# Designing a nanobody against a DUF1842 protein

The target is a DUF1842 domain-containing protein from Bacteroidota.

Target sequence: MEIEIFTICDHAQDTGGKLFIIGTFDMINSPAFPMVYPAFTIAGRMRFSRKEIGEHSFRIRALDPQGKELIQPIEGQIGIGEPAPFADYASTNFVINLQQVKLEYPGTYTFELYIDEEWKTGLKLMAIKPQ

Starting nanobody, numbered sequentially along the chain: QVQLVETGGGLVQAGGSLRLSCAASGNIFSIRTMGWFRQAPGKQRELVAAITTSGLRLYADSVKGRFTISRDNTKGSVYLQMNSLKPEDTAVYYCAADVENNVLGNYDYWGRGTQVTVSS

In silico complex, binder last:
């Protein structure tokens, strides 16, 4: 299986299998910490081969600059069905809105995606206290 | 506007099973995430399970392996199969729906709740 998209954005929506993504970002600025970020979205698209049809485990971890869990891990299951005719893979999207996220420190925050207990990818979010 | 009605609650002995159902009505095509929350007396309401339109299913640690969430997007229905019930599962269970893909926070619409009581 492969991760085609994994990003943080202002808004995303899965409509009819099309993933709409608005306002991707990798950095935020705040005059003070701790701060509470009102809302953002994690969006992704995953590809599974015909051999991988069935149930898969799904986990997103979010870690602060000290390696502490930023939020309760998002853990679940996803069922992958038959690919479209003549396709050699099945794709599925996910859209997860997070609200009122407390950022204790400036620094690098990390979001990690695991499928079937295996790390697949990660991304970084830089929280900056400008001078 | 969306209305949610839970059914299937009741009294059951420990180790037993129940199936909760939730019917949505109104603007059901605006719904993105559906979920089940529970609140025991004197405790805060907690997420039990959530399911997205794409079928991603999320569970609280305390119910993993025992509870299964499912949905019918065409009917706007969500279900919670509860197996191997424990006295600690005793609570009012609420169906909830969200229009913005929220999975952990406060959902937009809530049902009135259905009581689940698990006796020893």
């Amino acid at each position: 299986m492969e991760i085609e998209i994994f990003t943080i954005c202002d808004h995303a929506q899965d409509t009819g299998g099309k993933l709409f993504i608005i306002g991707t970002f990798d950095m935020i600025n705040s005059p003070a910490f701790p701060m509470v970020y009102p809302a953002f979205t994690i969006a992704g698209r995953m590809r599974f081969s015909r051999k991988e049809i069935g149930e898969h485990s799904f986990r997103i971890r979010a870690l602060d600059p000290q390696g502490k869990e930023l939020i309760q891990p998002i853990e679940g299951q996803i069922g992958i069905g038959e690919p479209a005719p003549f396709a050699d893979y099945a794709s599925t999207n996910f859209v997860i809105n997070l609200q009122q996220v407390k950022l204790e420190y400036p620094g690098t925050y990390t979001f990690e995606l695991y499928i079937d207990e295996e790390w697949k990818t990660g991304l970084k979010l830089m929280a900056i206290k400008p001078q | 506007q969306v209305q949610l009605v839970e059914t299937g609650g009741g009294l059951v002995q420990a180790g037993g099973s129940l199936r909760l159902s939730c019917a949505a009505s109104g603007n059901i095509f605006s719904i993105r995430t559906m979920g089940w929350f529970r609140q025991a007396p004197g405790k805060q309401r907690e997420l039990v399970a959530a399911i997205t339109t794409s079928g991603l299913r999320l569970y609280a640690d305390s119910v993993k392996g025992r509870f299964t969430i499912s949905r019918d997007n065409t009917k706007g229905s969500v279900y919670l199969q509860m197996n191997s019930l424990k006295p600690e599962d005793t609570a009012v269970y609420y169906c909830a729906a969200d229009v913005e893909n929220n999975v952990l926070g406060n959902y937009d619409y809530w049902g009135r709740g259905t009581q689940v009581t698990v006796s020893s």

All structures and binding outcomes here are computed predictions, not assay results.

## 1. Y59H, E100L and N102H

Binder Y59 (CDR2) and E100 (CDR3) make backbone hydrogen bonds to target E75 and N97, respectively, while N102 grazes target N97 and Q99. How do Y59H, E100L and N102H change predicted binding?

Result: They erode it. No reliable pose emerges, and no single replacement can be blamed.

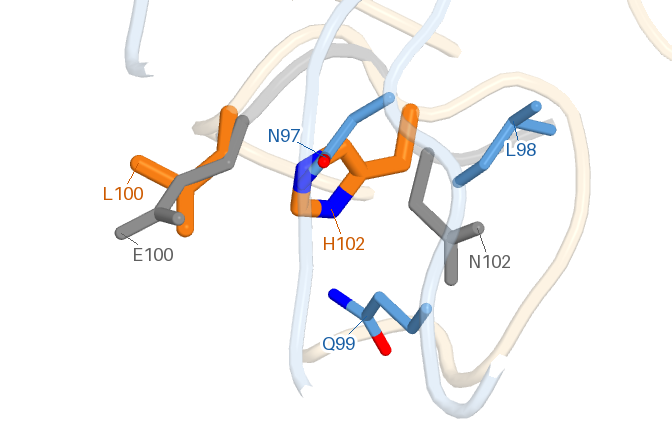
N102H and E100L with target N97, L98 and Q99; close-ups show old side chains gray, new ones orange and target residues blue. In every panel, a dashed line is a polar contact in that particular model; a bond that most other predictions lack is treated as absent in the text.

## 2. N101G

Binder N101 rests against target V95 and pairs backbones with target N97. Is complex formation favoured or disfavoured by N101G?

Result: Favoured, in the prediction, so it is kept. Glycine only brushes target D14 and V95, but the binder shifts, gaining contacts with target G79, Q72 and Q13. Losing the side chain may let CDR3 settle more comfortably.

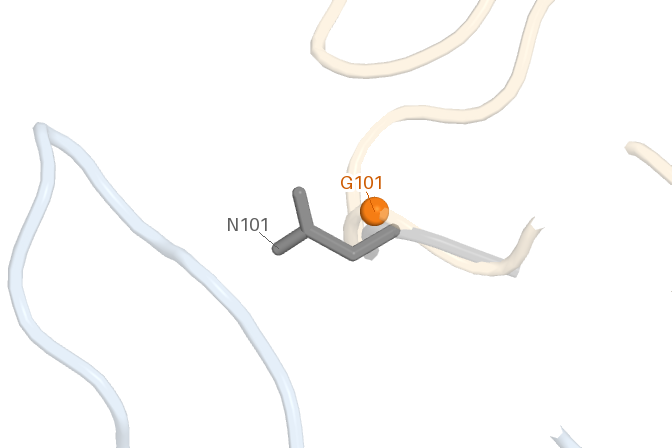
N101G, with no target residue near enough to draw.

## 3. N102L

Binder N102 now hydrogen-bonds to target N97. Does N102L compromise recognition?

Result: No, predicted recognition is about the same, and N102 stays. Leucine lies against target V95 and N97, perhaps offsetting the lost hydrogen bonds with nonpolar contact.

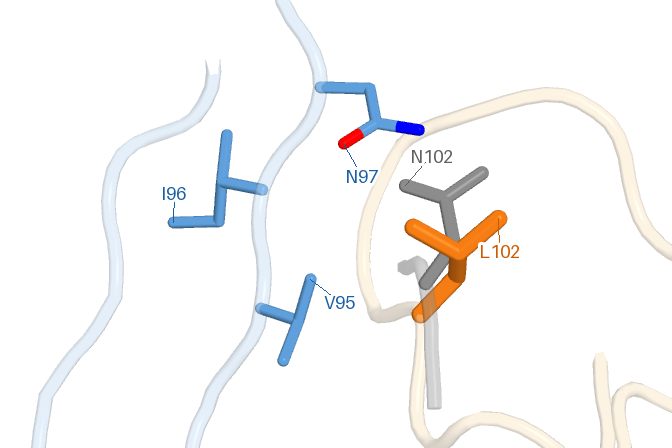
N102L with target V95, I96 and N97.

## 4. R32Y, G55A, R57L and E100Y

Binder R32 (CDR1) touches target D14, G55 pairs backbones with target G79, R57 forms a salt bridge with target E55, and E100 meets target Q13 and D14. What happens with R32Y, G55A, R57L and E100Y?

Result: Predicted binding gets far weaker, with no dependable pose. Losing the salt bridge may contribute, but the effects cannot be separated.

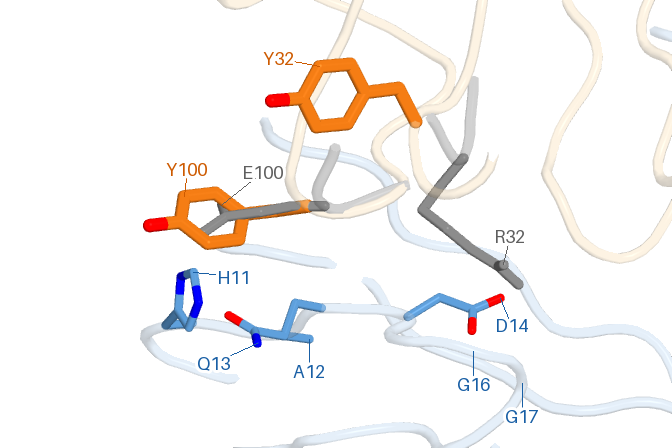
E100Y and R32Y with target Q13, D14 and G16.

## 5. G55S

Binder G55 meets target G79 backbone to backbone. How does G55S change predicted binding?

Result: It boosts it and is carried forward. Serine keeps the hydrogen bond and also nestles against G79, probably improving the fit with little added bulk.

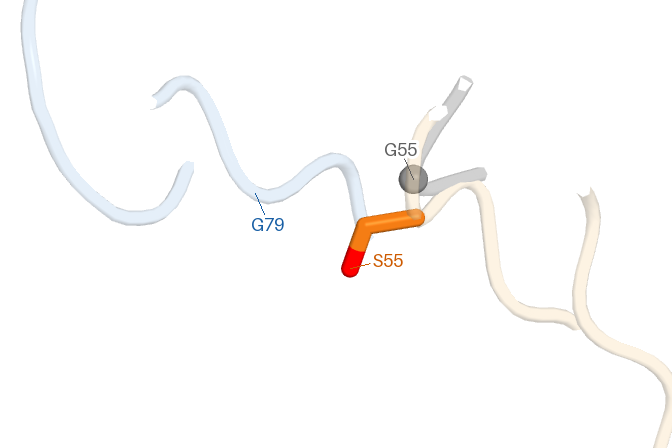
G55S with target G79.

## 6. R32Q, Y59K and N102R

Binder R32 forms a salt bridge with target D14, Y59 skims target E75 and Q77, and N102 hydrogen-bonds to target N97. Do R32Q, Y59K and N102R favour or disfavour complex formation?

Result: They are predicted to favour it, and all are kept. Q32 touches target D14 and T15 and hydrogen-bonds to the target's G16 backbone. K59 hardly reaches E75, R102 leans on N97, and binder L104 gains a backbone bond to N97. The salt bridge appears dispensable, though the credit cannot be divided.

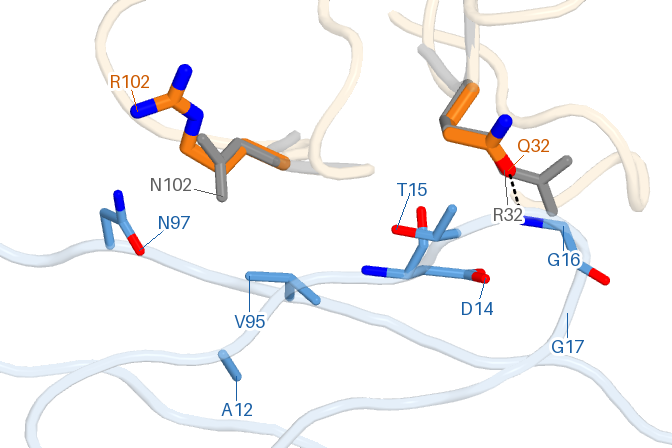
R32Q and N102R with target D14, T15, G16 and N97.

## 7. S54G

Binder S54 hydrogen-bonds to target T92. Does S54G compromise recognition?

Result: No, predicted recognition is essentially unaffected, and S54 stays. Glycine reaches T92 through its backbone. The pose shifts, gaining bonds to target D14 and losing those to target G16 and G79, a seemingly even trade.

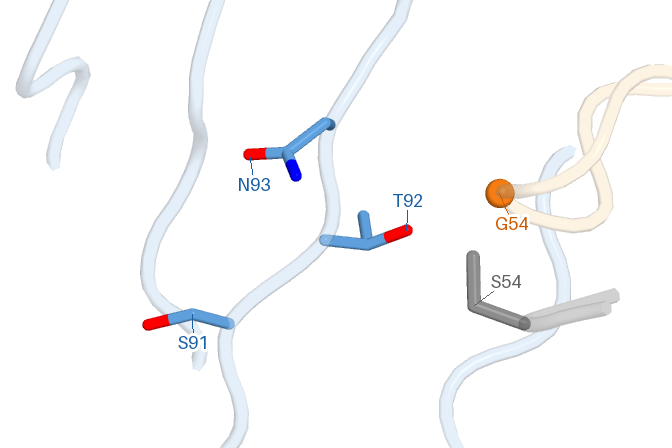
S54G with target S91, T92 and N93.

## 8. S55D, L56F, R57N and G101L

Binder S55 bonds to target G79, L56 sits against target F58, I78 and F94, R57 pairs with target E55, and G101 grazes target D14 and V95. What follows from S55D, L56F, R57N and G101L?

Result: Predicted binding weakens sharply, and no trustworthy pose remains. Crowding and the lost charge pair are plausible causes, neither tested alone here.

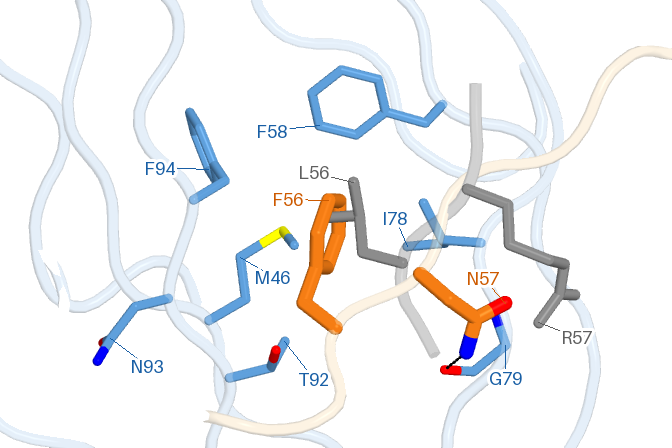
L56F and R57N with target F58, I78 and F94.

## 9. L104F

Binder L104 contacts target I74 and I96 and pairs backbones with target N97. How does L104F change predicted binding?

Result: It erodes it, so L104 stays. The binder shifts, and phenylalanine lies against target Q72 instead. The rigid ring probably fits poorly beside the isoleucines.

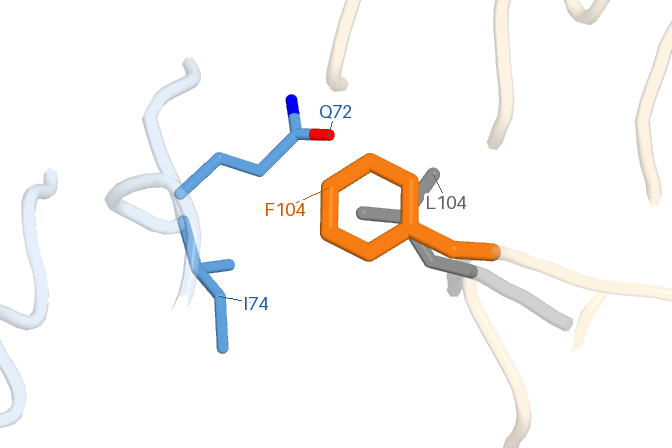
L104F with target Q72 and I74.

## 10. E100M

Binder E100 touches target Q13 and pairs backbones with target D14. Is complex formation favoured or disfavoured by E100M?

Result: Neither, in the prediction, and E100 stays. Methionine makes the same contacts, suggesting the charge matters little.

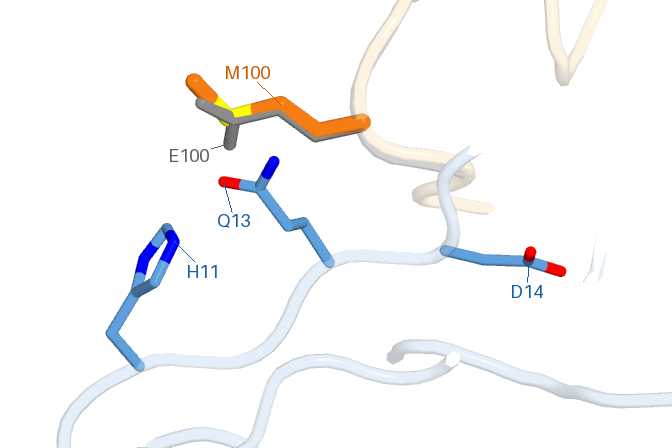
E100M with target H11, Q13 and D14.

## 11. G101I, V103E and L104F

Binder G101 brushes target D14 and V95, while V103 and L104 touch target I96 and pair backbones with target V95 and N97, respectively. Do G101I, V103E and L104F compromise recognition?

Result: Yes, predicted recognition suffers badly, with no credible pose. L104F is already unfavourable alone; bulk at 101 and an acid beside I96 may add to the damage.

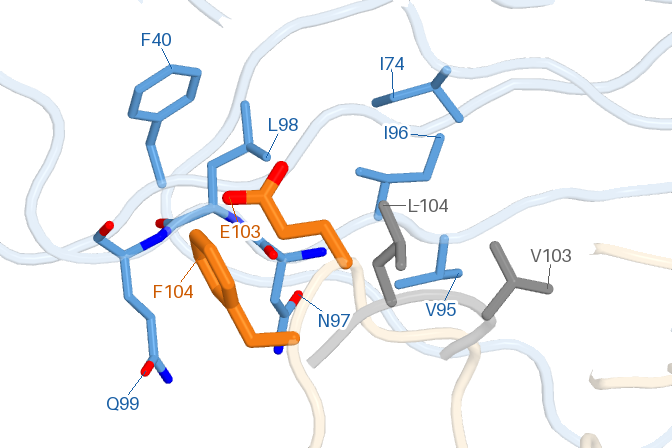
L104F and V103E with target I74, V95, I96 and N97.

## 12. R57Y

Binder R57 forms a salt bridge with target E55 and pairs backbones with target Q77. What happens with R57Y?

Result: Predicted binding gets weaker, so R57 stays. Tyrosine hydrogen-bonds to E55 and spreads over target Q77 to G79, while binder K59 takes up the salt bridge. This apparently cannot make up for arginine's interactions and for lost CDR2 contacts with target T92 and F58.

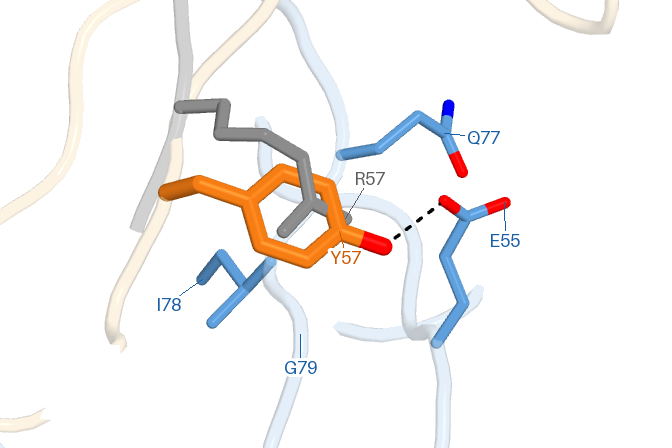
R57Y with target E55, Q77, I78 and G79.

## 13. L56D

Binder L56 rests against target F58, I78 and F94. How does L56D change predicted binding?

Result: It erodes it severely, leaving no reliable pose. Burying a charge among these nonpolar side chains is probably costly, since little there can replace its bonds to water.

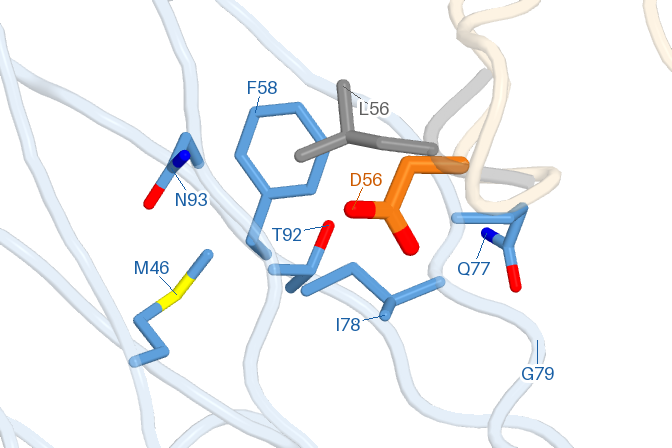
L56D with target M46, F58 and I78.

## 14. S55A and L58Y

Binder S55 bonds to target G79, and binder L58 touches target F58 and I74. Do S55A and L58Y favour or disfavour complex formation?

Result: They are predicted to disfavour it and are dropped. Alanine only skims target G79 and T92, tyrosine moves to target E75 and G76, and binder K64 loses its salt bridge with E75. The ring may be too large, though either replacement could be responsible.

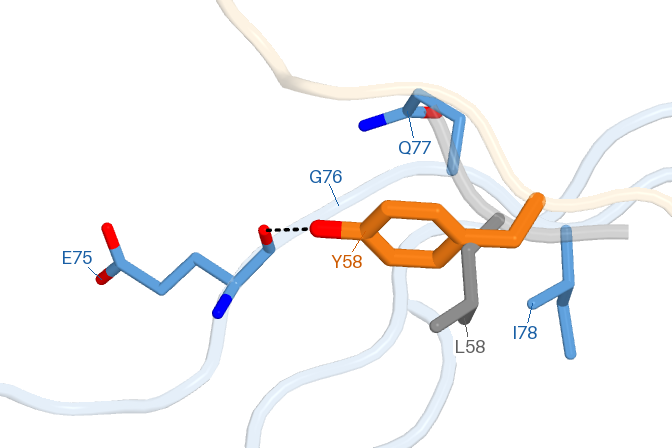
L58Y with target E75, G76 and Q77.

## 15. L58I and L104V

Binder L58 contacts target F58 and I74, and L104 contacts target I74, I96 and N97. Do L58I and L104V compromise recognition?

Result: No, predicted recognition improves, and both are kept. I58 adds contact with target E75, while V104 retains I96 and the N97 backbone bond. Compact branched side chains may suit this nonpolar surface, but the contacts explain little of the gain.

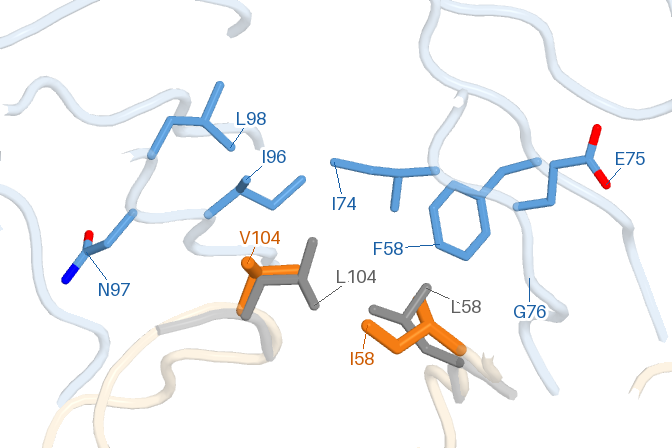
L104V and L58I with target F58, I74, E75 and I96.

## 16. T53S, S54G, V103L and V104R

Binder T53 has no lasting contact, S54 bonds to target T92, V103 to target V95, and V104 meets target I96 and N97. What happens with T53S, S54G, V103L and V104R?

Result: Predicted binding improves, making this the best design so far. In a shifted pose, S53 hydrogen-bonds to target D14, G54 bonds to T92, L103 covers I96, and R104 reaches the backbone of target Q72. S54G is neutral in design 7, so the gain may need the other replacements.

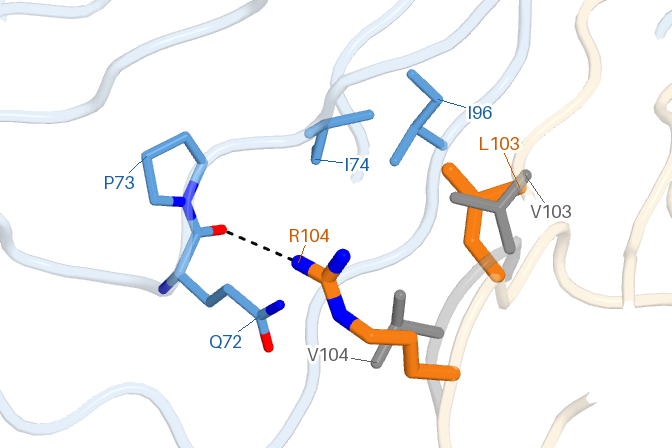
V104R and V103L with target Q72, I74 and I96.

## 17. T52Y and S53Y

Binder T52 grazes target V95, and S53 hydrogen-bonds to target D14. How do T52Y and S53Y change predicted binding?

Result: They erode it greatly and are dropped. Y52 contacts target V95 and I96, and Y53 target D14 and G16, but the D14 hydrogen bond disappears and binder L103 leaves I96. The rings probably displace better contacts.

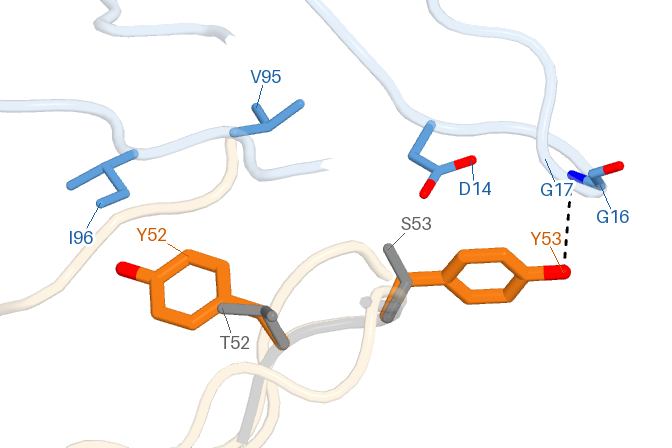
S53Y and T52Y with target D14, G16, V95 and I96.

## 18. G54K and G101V

Binder G54 and G101 make backbone hydrogen bonds to target T92 and N97, respectively. Do G54K and G101V favour or disfavour complex formation?

Result: They are predicted to disfavour it strongly. K54 bonds to the target's S91 backbone and V101 touches target D14, but the binder shifts and its Q32 and S53 lose their bonds to D14. One or both sites probably lack room.

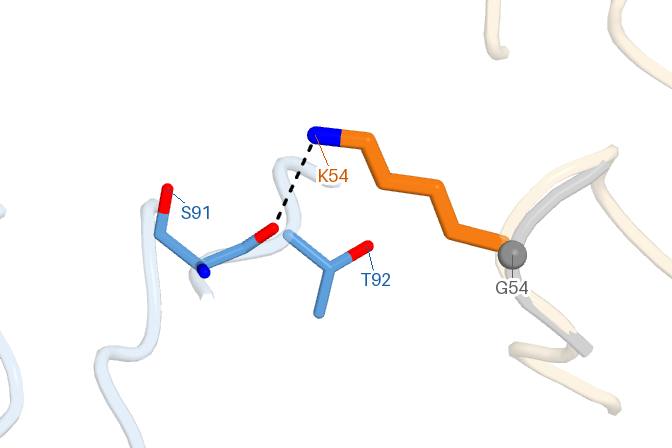
G54K with target S91 and T92.

## What the target wants

Design 16 is the best overall, with a confidently modelled interface and far better predicted binding than the start.

Final sequence: QVQLVETGGGLVQAGGSLRLSCAASGNIFSIQTMGWFRQAPGKQRELVAAITSGSLRIKADSVKGRFTISRDNTKGSVYLQMNSLKPEDTAVYYCAADVEGRLRGNYDYWGRGTQVTVSS

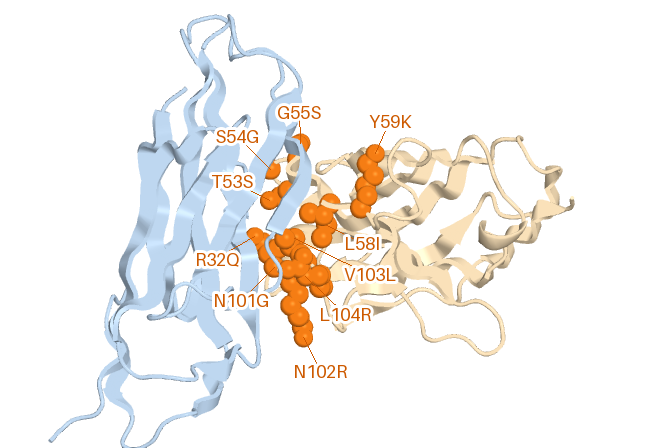
The final complex, with the target pale blue, the binder pale orange and side chains changed from the start as orange spheres.

The predictions favour leucine at binder 56 against target F58 and I96, arginine at 57 for target E55 and Q77, and glycine at 101, whose backbone meets target N97. Serine is preferred to glycine at binder 55.

Other preferences come from grouped replacements and are less certain. Polar binder Q32 and S53 suit target D14, and a small residue at 54 suits target T92. Aliphatic side chains fit binder 58 and 103, while arginines at 102 and 104 reach target Q99 and Q72. Binder 100 accepts methionine as readily as glutamate.

The predictions argue against aspartate at binder 56, tyrosine at 57 and phenylalanine at 104. More tentatively, they discourage rings at 52, 53 and 58 and bulk at 54 and 101.